The starting design is an 82-residue helical minibinder directed at an ATP-dependent protease from Vibrio, whose sequence here may cover only one domain.

Target sequence: MQEVMLFPLSSIVLPEGKMRLRVFEARYKRLVVEALKGDGTFGICLFQKQASAENSELSVVGTLVKIVDFEQLDDGLLGITVTGLHRFMIRKVRTEHDGLRFAKIEPLANWPLMPLSKRGESLSQQLQQVYAQFEQLDALYDQKFFDDECWVSQRWLEILPLSNKQFDLLALELDCTVTIEYLSRALINDEQSDLDTRL

Starting binder: GDDDWEDPHVEPLRVFLHLFMALKLRLRADPGFTAAEAKAEVMRRWRRRYGEPAPANDALLAAADFYLDIVAEQDRARRARQ

Predicted structure:
């Protein structure tokens, strides 16, 4: 069973997604150094601090990511850009003395490409408007696949405030269908079920 | 909760998008919550985490403000039909 270094975060990236990270803790500087000695990869999963005994600190699903760029940030911290390769299930976690976590993982197959459904057309249009308004998000991507329901759904999940439980339920599915239903309930106006969208 | 959006490892853009989307979803779900309250809460949490907006963040805040005005107009129209 494969083992990866784990960077728990309050935000996620999914396959083909991109995210910039700020690296300043000694354990995560070590994570970057160790990743570069290998293939430049590590795992990201959702992290939540909860008082509830039912909610763990970590999501069950994570994403294997690859470091694709480095920069020194304006505040002097190390910045990295990562891209998502594939999801995985976390099977076992261990923690080293400096707090760096390692996970034994089982890879998950990437969601298949799907043509836009009627609801997917609305979600794609809204996502395009988000990317048009937020140039820094738009600039992360050389190429965007707004005609791919799978790609659109994953880009939405990356910017929504999901709990670990919500994320795991959606991310364990074999395709984007359940996610599209969730996104439709959350984001499509009832009056817009037929057509007219304004933002 | 509230502290999830203060992850210092995540770039401010991602933090802002998460906060913005949480408030948009709340506007849809909570009849007592208004667009003006959402806008004020975005600014309150931003200031708490980053201080007053720096010049480097002005374009992000302007885009967010423009987009929140659109959401507020749509919410006002929806409430008026009820």
């Amino acid at each position: 069973m494969q083992e990866v270094m784990l960077f728990p975060l309050s935000s996620i990236v999914l396959p083909e997604g991109k995210m910039r990270l700020r690296v300043f803790e000694a354990r995560y500087k070590r994570l970057v150094v160790e990743a570069l000695k290998g293939d430049g990869t590590f795992g990201i999963c959702l992290f939540q601090k909860q008082a509830s005994a039912e909610n763990s600190e970590l999501s069950v699903v994570g994403t294997l990511v690859k470091i694709v760029d480095f920069e020194q940030l304006d505040d002097g911290l190390l910045g990295i850009t990562v891209t998502g390769l594939h999801r995985f299930m976390i099977r076992k976690v261990r923690t080293e003395h400096d707090g760096l976590r390692f996970a034994k993982i089982e890879p998950l197959a990437n969601w298949p490409l799907m043509p836009l459904s009627k609801r997917g057309e609305s979600l794609s249009q809204q996502l395009q408007q988000v990317y048009a308004q937020f140039e820094q998000l738009d600039a992360l991507y050389d190429q965007k696949f707004f005609d791919d329901e799978c790609w659109v759904s994953q880009r939405w999940l990356e910017i929504l405030p999901l709990s670990n439980k919500q994320f795991d339920l959606l991310a364990l599915e074999l395709d984007c269908t359940v996610t599209i239903e969730y996104l439709s309930r959350a984001l499509i106006n009832d009056e817009q079920s037929d057509l007219d969208t304004r933002l | 909760g509230d502290d999830d959006w203060e992850d210092p490892h995540v770039e401010p853009l991602r933090v802002f998008l998460h906060l913005f989307m949480a408030l948009k979803l709340r506007l849809r779900a909570d009849p007592g919550f208004t667009a003006a309250e959402a806008k004020a809460e975005v600014m309150r949490r931003w200031r708490r985490r980053y201080g007053e907006p720096a010049p480097a963040n002005d374009a992000l805040l302007a885009a967010a403000d423009f987009y929140l005005d659109i959401v507020a107009e749509q919410d006002r129209a929806r409430r008026a039909r009820q």

A binder loop, from Asp7 to Glu11, lies along the target's strands and loops, with binder His9 against target Phe7, Leu9, Phe24 and Tyr28. The binder's second helix crosses a largely nonpolar surface that includes target Phe134, Leu137, Trp156, Ile159 and Pro161, and its fourth helix passes target Gln133 and Phe134.

All structures and outcomes here come from computation, with nothing measured by experiment. Each variant makes one or more swaps in the incumbent, the best binder so far, and is compared with it.

## Variant 1: Asp7 and Pro8

Problem: What would you expect if Asp7→Asn/Pro8→Trp were applied to the starting binder?

Solution: Expect weaker binding, so the incumbent stays. In the starting loop, Asp7 hydrogen-bonds to the backbone of target Ser10, while Pro8 rests on target Phe24 and bonds through its backbone to target Arg22. The variant cannot be placed reliably. Losing aspartate's charge or proline's rigidity could unsettle the loop, but the effects cannot be separated.

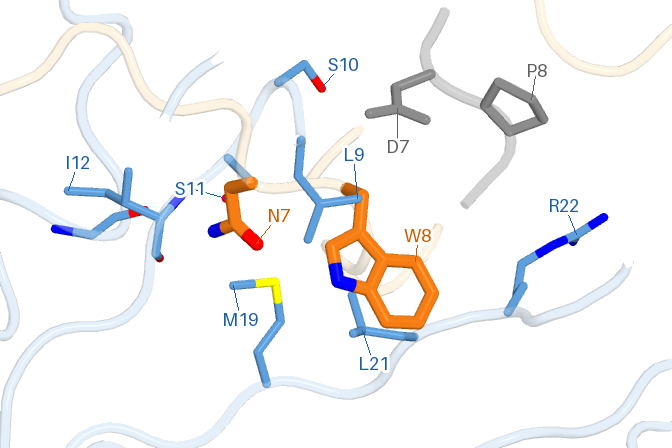
Asp7→Asn/Pro8→Trp is laid onto the earlier pose, with old side chains gray, new ones orange and target residues, including Ser10 and Arg22, blue. Dashes in these pictures mark polar contacts in a single prediction; the discussion ignores those that don't recur across predictions.

## Variant 2: Trp5

Problem: Does Trp5→Glu improve recognition of the target?

Solution: No, predicted recognition worsens, and the swap is dropped. Trp5, in the binder's first helix, only grazes target Pro161, yet with glutamate no dependable binding arrangement emerges. So faint a contact does not explain the loss.

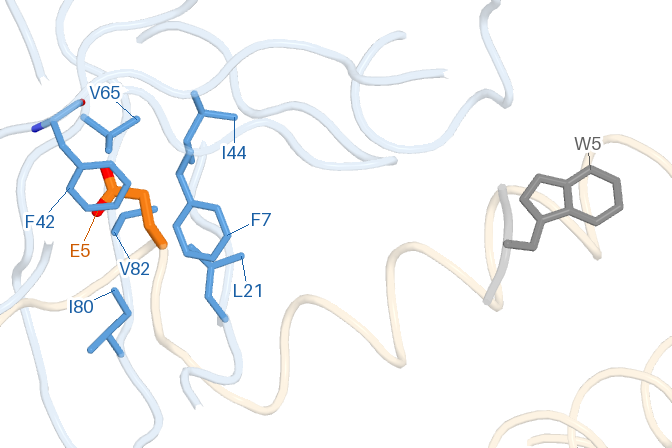
Trp5→Glu is laid onto the earlier pose, with target Phe7, Leu21 and Phe42 among the residues drawn.

## Variant 3: Phe66

Problem: How does the Phe66→Glu variant bind compared with the incumbent?

Solution: It is predicted to bind far more tightly and becomes the incumbent. Phe66, in the fourth helix, leans against target Gln133, whereas glutamate hydrogen-bonds to it. Neighbouring binder Tyr67 also gains contact with target Val130. A carboxylate can accept a hydrogen bond from glutamine's amide, which probably makes it a better partner than a nonpolar ring.

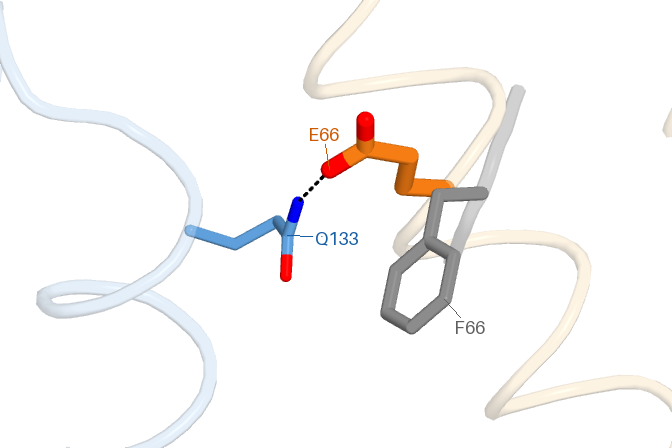
Phe66→Glu is shown beside target Gln133.

## Variant 4: Arg14

Problem: Which label fits Arg14→Trp: beneficial, detrimental or neutral?

Solution: Neutral, by prediction, so arginine stays. From the second helix, Arg14 touches target Ser11 and Met19 and hydrogen-bonds to the backbone of target Lys18. Tryptophan instead lies against target Met19, Leu137 and Glu158, while binder His18 loses hydrogen bonds to target Ser11 and Leu160. The ring's broad surface may compensate for the lost polar contacts.

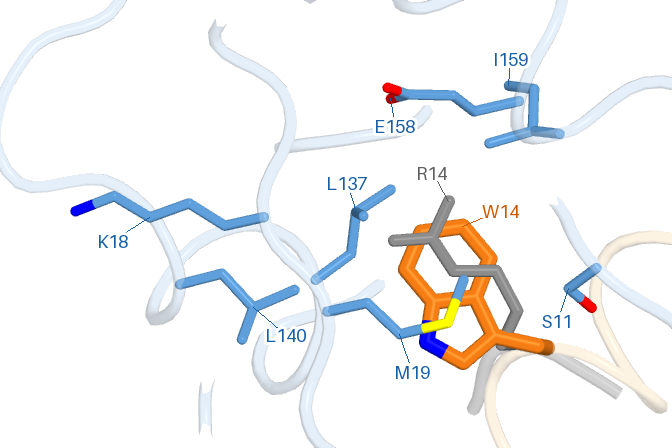
Arg14→Trp is shown with target Ser11, Lys18, Met19, Leu137 and Glu158.

## Variant 5: Lys24 and Leu60

Problem: What would you expect from Lys24→Met/Leu60→Met?

Solution: Expect roughly unchanged binding, and neither swap is kept. In the second helix, Lys24 gives up its hydrogen bond to target Gln126, and methionine merely brushes target Leu187. In the fourth, Met60 meets target Phe134 as leucine does, in keeping with their similar nonpolar character. Binder Arg14 gains hydrogen bonds while binder Arg28 loses some, so small effects may cancel.

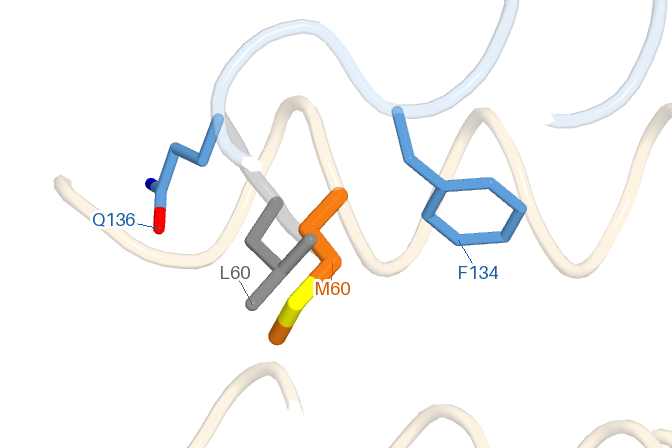
Leu60→Met is shown near target Phe134 and Gln136.

## Variant 6: Trp5

Problem: Does Trp5→Glu improve recognition when the binder carries Glu66?

Solution: No, predicted recognition is unaffected, and Trp5 stays. Here tryptophan has no lasting contact, and glutamate only skims target Phe47 and Lys49. Since the same swap harms the starting design, its effect depends on the background. Perhaps the improved interface tolerates a disturbance that the original cannot.

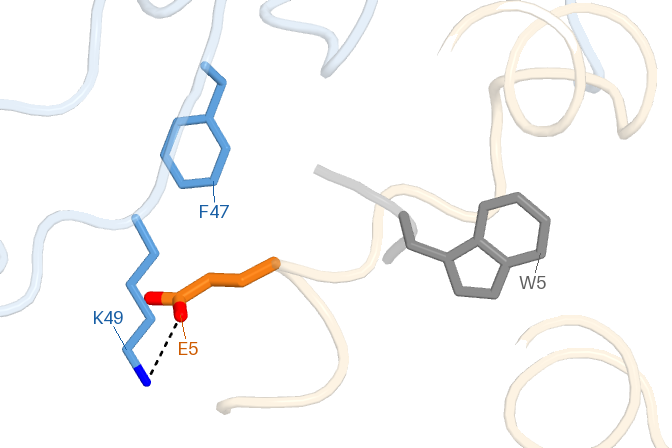
Trp5→Glu is shown near target Phe47 and Lys49, with the old binder laid onto the new pose.

## Variant 7: His18 and Gln74

Problem: How does the His18→Glu/Gln74→His variant compare with the incumbent?

Solution: It is predicted to bind far more weakly and is set aside. His18, in the second helix, nestles against target Ser11 and Ile159, hydrogen-bonding to that serine and to the backbone of target Glu158 and Leu160. Gln74, in the fourth, scarcely reaches target Gln129 and Asn189. The variant has no trustworthy placement. Glu18 is the likelier culprit, since a carboxylate cannot donate hydrogen bonds to backbone carbonyls, but the paired swaps leave that unproven.

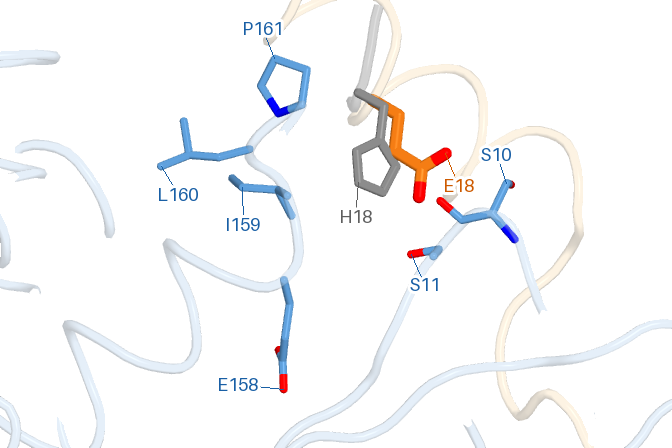
His18→Glu is laid onto the earlier pose beside target Ser11, Glu158, Ile159 and Leu160.

## Variant 8: Glu11

Problem: Is Glu11→Asp beneficial, detrimental or neutral?

Solution: The prediction is neutral, and Glu11 stays. Either acid in this binder loop touches target Arg20, and aspartate adds a backbone-to-backbone hydrogen bond with it. Binder Arg14 gains hydrogen bonds too, but binder Arg49 comes near the like charge of target Arg22, possibly offsetting those gains.

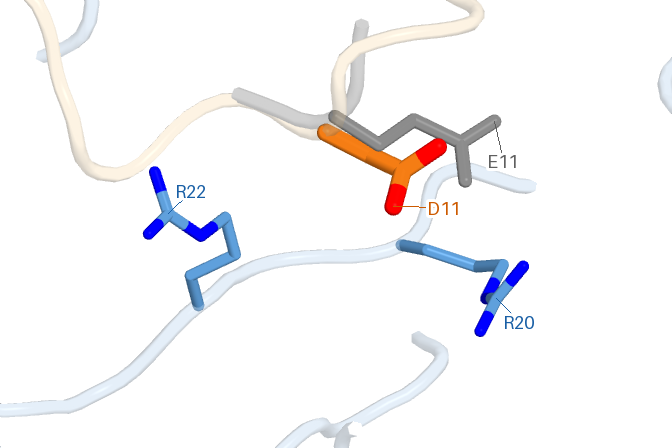
Glu11→Asp is shown with target Arg20 and Arg22.

## Variant 9: His18

Problem: What would you expect if His18→Trp were applied alone?

Solution: Expect weaker binding, so histidine is retained. Tryptophan rests on target Pro161 but forfeits histidine's hydrogen bonds to target Ser11, Glu158 and Leu160, along with its contact with target Ile159. With position 18 now isolated, the site appears to favor a compact hydrogen-bond donor, a description that fits neither tryptophan nor glutamate.

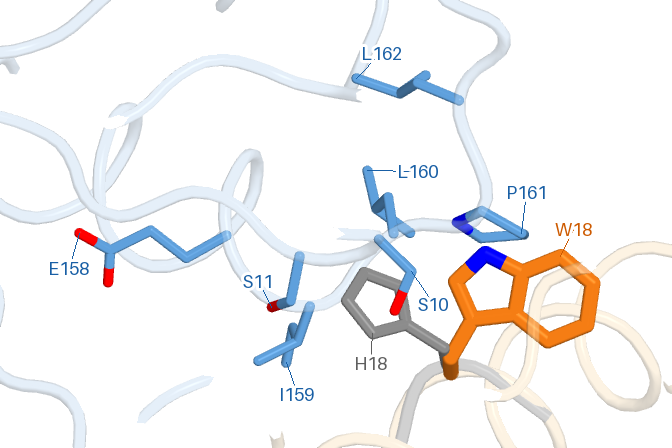
His18→Trp is shown with target Ser11, Glu158, Ile159, Leu160 and Pro161.

## Variant 10: Phe16

Problem: Does Phe16→Val confer improved recognition?

Solution: Yes, predicted recognition improves greatly, making this the incumbent. Phe16, in the second helix, presses against target Phe134, which the smaller valine hardly reaches. Meanwhile binder Arg14 gains hydrogen bonds to target Ser11 and the backbone of target Ile12. Those bonds also appear in neutral variants, so the contacts do not explain a gain this large. Removing bulk may let the helix settle more comfortably.

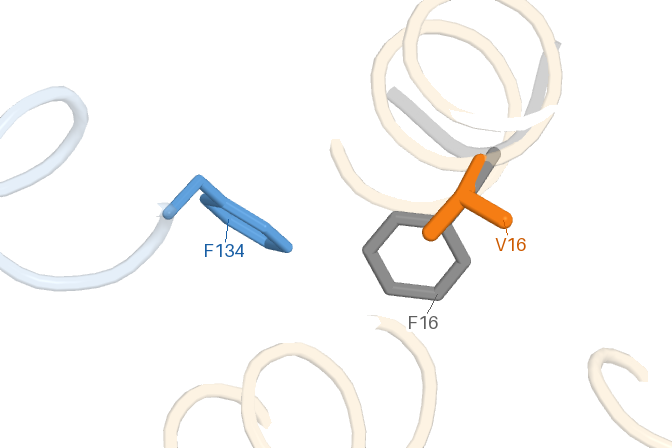
Phe16→Val is shown beside target Phe134.

## Variant 11: Glu11 and Phe20

Problem: How does the Glu11→Trp/Phe20→Leu variant bind relative to the incumbent?

Solution: It is predicted to bind more tightly, and both swaps are carried forward. Binder Glu11 touches target Arg20 and Arg22 but sits near the negative charge of target Glu71. Tryptophan removes that pairing and extends contact to target Leu21 and Leu73. In the second helix, Leu20 keeps phenylalanine's contact with target Phe134, which binder Leu13 now joins, and binder Lys24 bonds to target Gln126. This comparison alone cannot credit either swap.

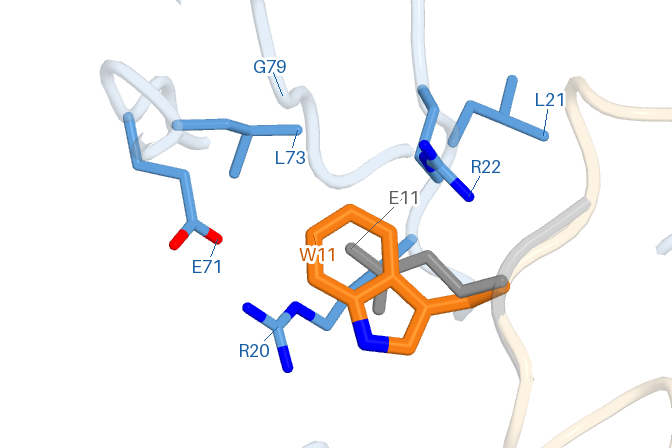
Glu11→Trp is shown with target Arg20, Leu21, Arg22, Glu71 and Leu73.

## Variant 12: His9 and Arg14

Problem: Which label suits His9→Asn/Arg14→Trp: beneficial, detrimental or neutral?

Solution: Neutral, as computed, and the incumbent stands. Binder Asn9 loses histidine's contacts with target Phe24, Glu25 and Tyr28, but preserves those with target Phe7 and Leu9 and the backbone pairing with target Arg22. Binder Trp14 trades arginine's hydrogen bonds for nonpolar contact with target Met19, Leu137 and Leu140. The retained loop contacts may suffice, although one swap could mask the other.

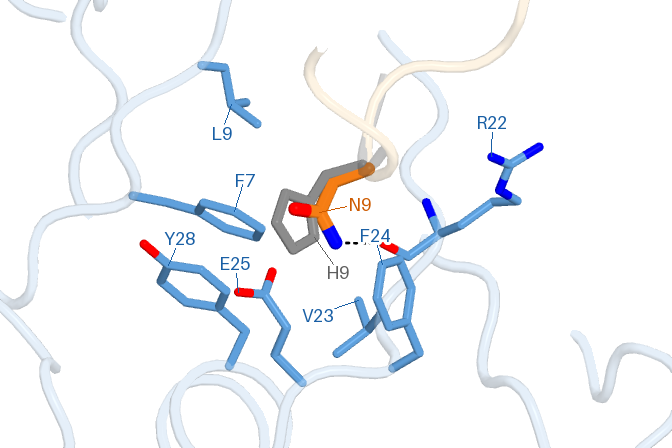
His9→Asn is shown with target Phe7, Leu9, Arg22, Phe24, Glu25 and Tyr28.

## Variant 13: Trp11

Problem: What would you expect from Trp11→Glu, with binder Leu20 left in place?

Solution: Expect roughly unchanged binding, and Trp11 stays. Glutamate loses contact with target Leu21 and Leu73 and again approaches target Glu71, at little apparent cost. This separates the earlier pair and points to Phe20→Leu as the main source of its gain, perhaps because leucine fits more easily beside target Phe134.

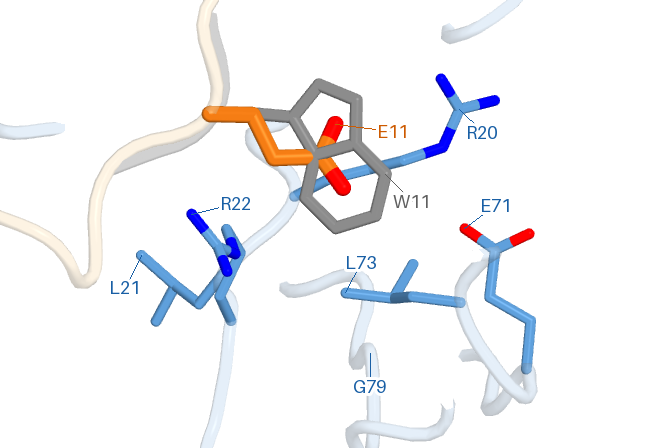
Trp11→Glu is shown with target Arg20, Leu21, Arg22, Glu71 and Leu73.

## Variant 14: Tyr67

Problem: Does Tyr67→Pro improve recognition of the target?

Solution: No, predicted recognition worsens sharply, and tyrosine is kept. Tyr67, in the fourth helix, covers target Val130, Gln133 and Phe134. Proline maintains no contact, the binder shifts, and binder Lys24 loses hold of target Gln126 and Leu187. Proline lacks both the aromatic surface and the backbone amide hydrogen that a helix uses, so lost packing and helix distortion may both contribute.

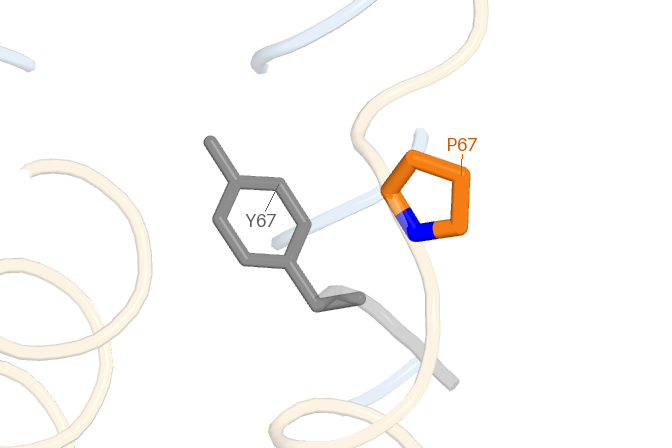
Tyr67→Pro is shown with the old binder laid onto the new pose.

## Variant 15: Arg14

Problem: How does the Arg14→Lys variant bind compared with the incumbent?

Solution: It is predicted to bind about as well, and arginine remains. Lysine preserves the positive charge and the hydrogen bonds to target Ser11 and Ile12. It loses those to the backbone of target Lys18 and Glu158, though it still touches the latter. With tryptophan also tolerated, arginine's particular network seems dispensable.

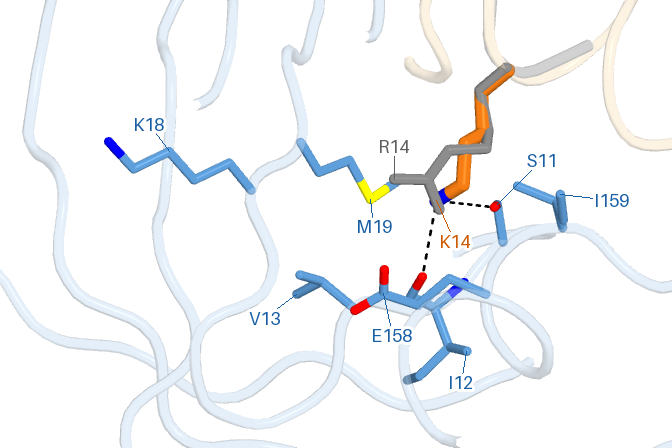
Arg14→Lys is shown with target Ser11, Ile12, Lys18, Met19 and Glu158.

## Variant 16: Trp11

Problem: Is Trp11→Asp beneficial, detrimental or neutral?

Solution: It is predicted to be neutral, leaving the incumbent in place. Tryptophan spans target Arg20, Leu21, Arg22 and Leu73, while aspartate reaches only Arg20. Every residue tried at this loop position touches that arginine, and the wider contact apparently adds little.

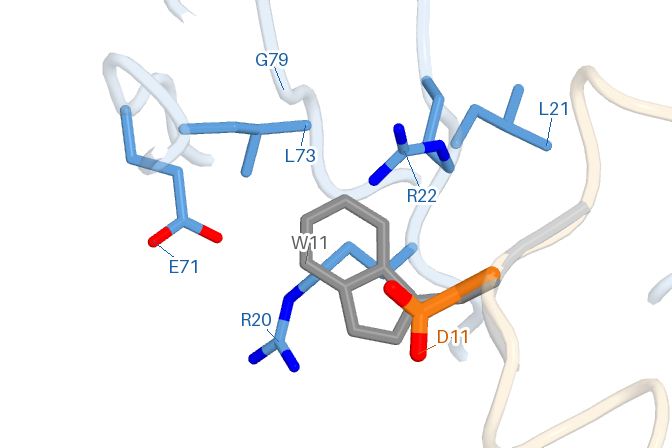
Trp11→Asp is shown with target Arg20, Leu21, Arg22 and Leu73.

## What the predictions favor

The best design overall is variant 11, which carries Glu11→Trp/Phe16→Val/Phe20→Leu/Phe66→Glu. Its modelled interface is confident, and it is predicted to bind far better than the start.

Final binder: GDDDWEDPHVWPLRVVLHLLMALKLRLRADPGFTAAEAKAEVMRRWRRRYGEPAPANDALLAAADEYLDIVAEQDRARRARQ

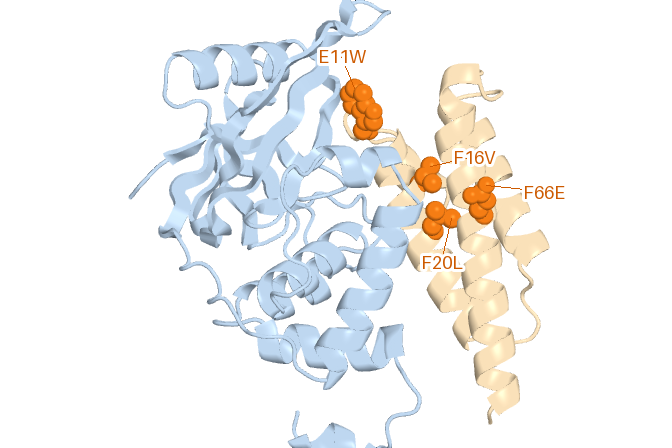
The final complex shows the target in pale blue and the binder in pale orange, with side chains that differ from the start as orange spheres.

The predictions favor a nonpolar surround for target Phe134, supplied by binder Leu13, Leu17, Leu20, Leu60 and Tyr67. Size matters here: valine is strongly preferred to phenylalanine at binder position 16, and leucine appears preferable at 20. Binder Met21 and Leu25 extend the nonpolar face toward target Trp156 and Pro161, though no swap tests them.

The favored polar residues on the binder are a hydrogen-bond acceptor, glutamate, at position 66 facing target Gln133, and a compact donor, histidine, at 18 between target Ser11 and the backbone around target Glu158. Binder positions 11 and 14 are permissive, accepting either charged or aromatic side chains.

The changes to avoid in the binder, by these predictions, are proline in place of Tyr67, a bulky or probably an acidic residue at 18, and the joint swap Asp7→Asn/Pro8→Trp in the loop that lies along the target's strands.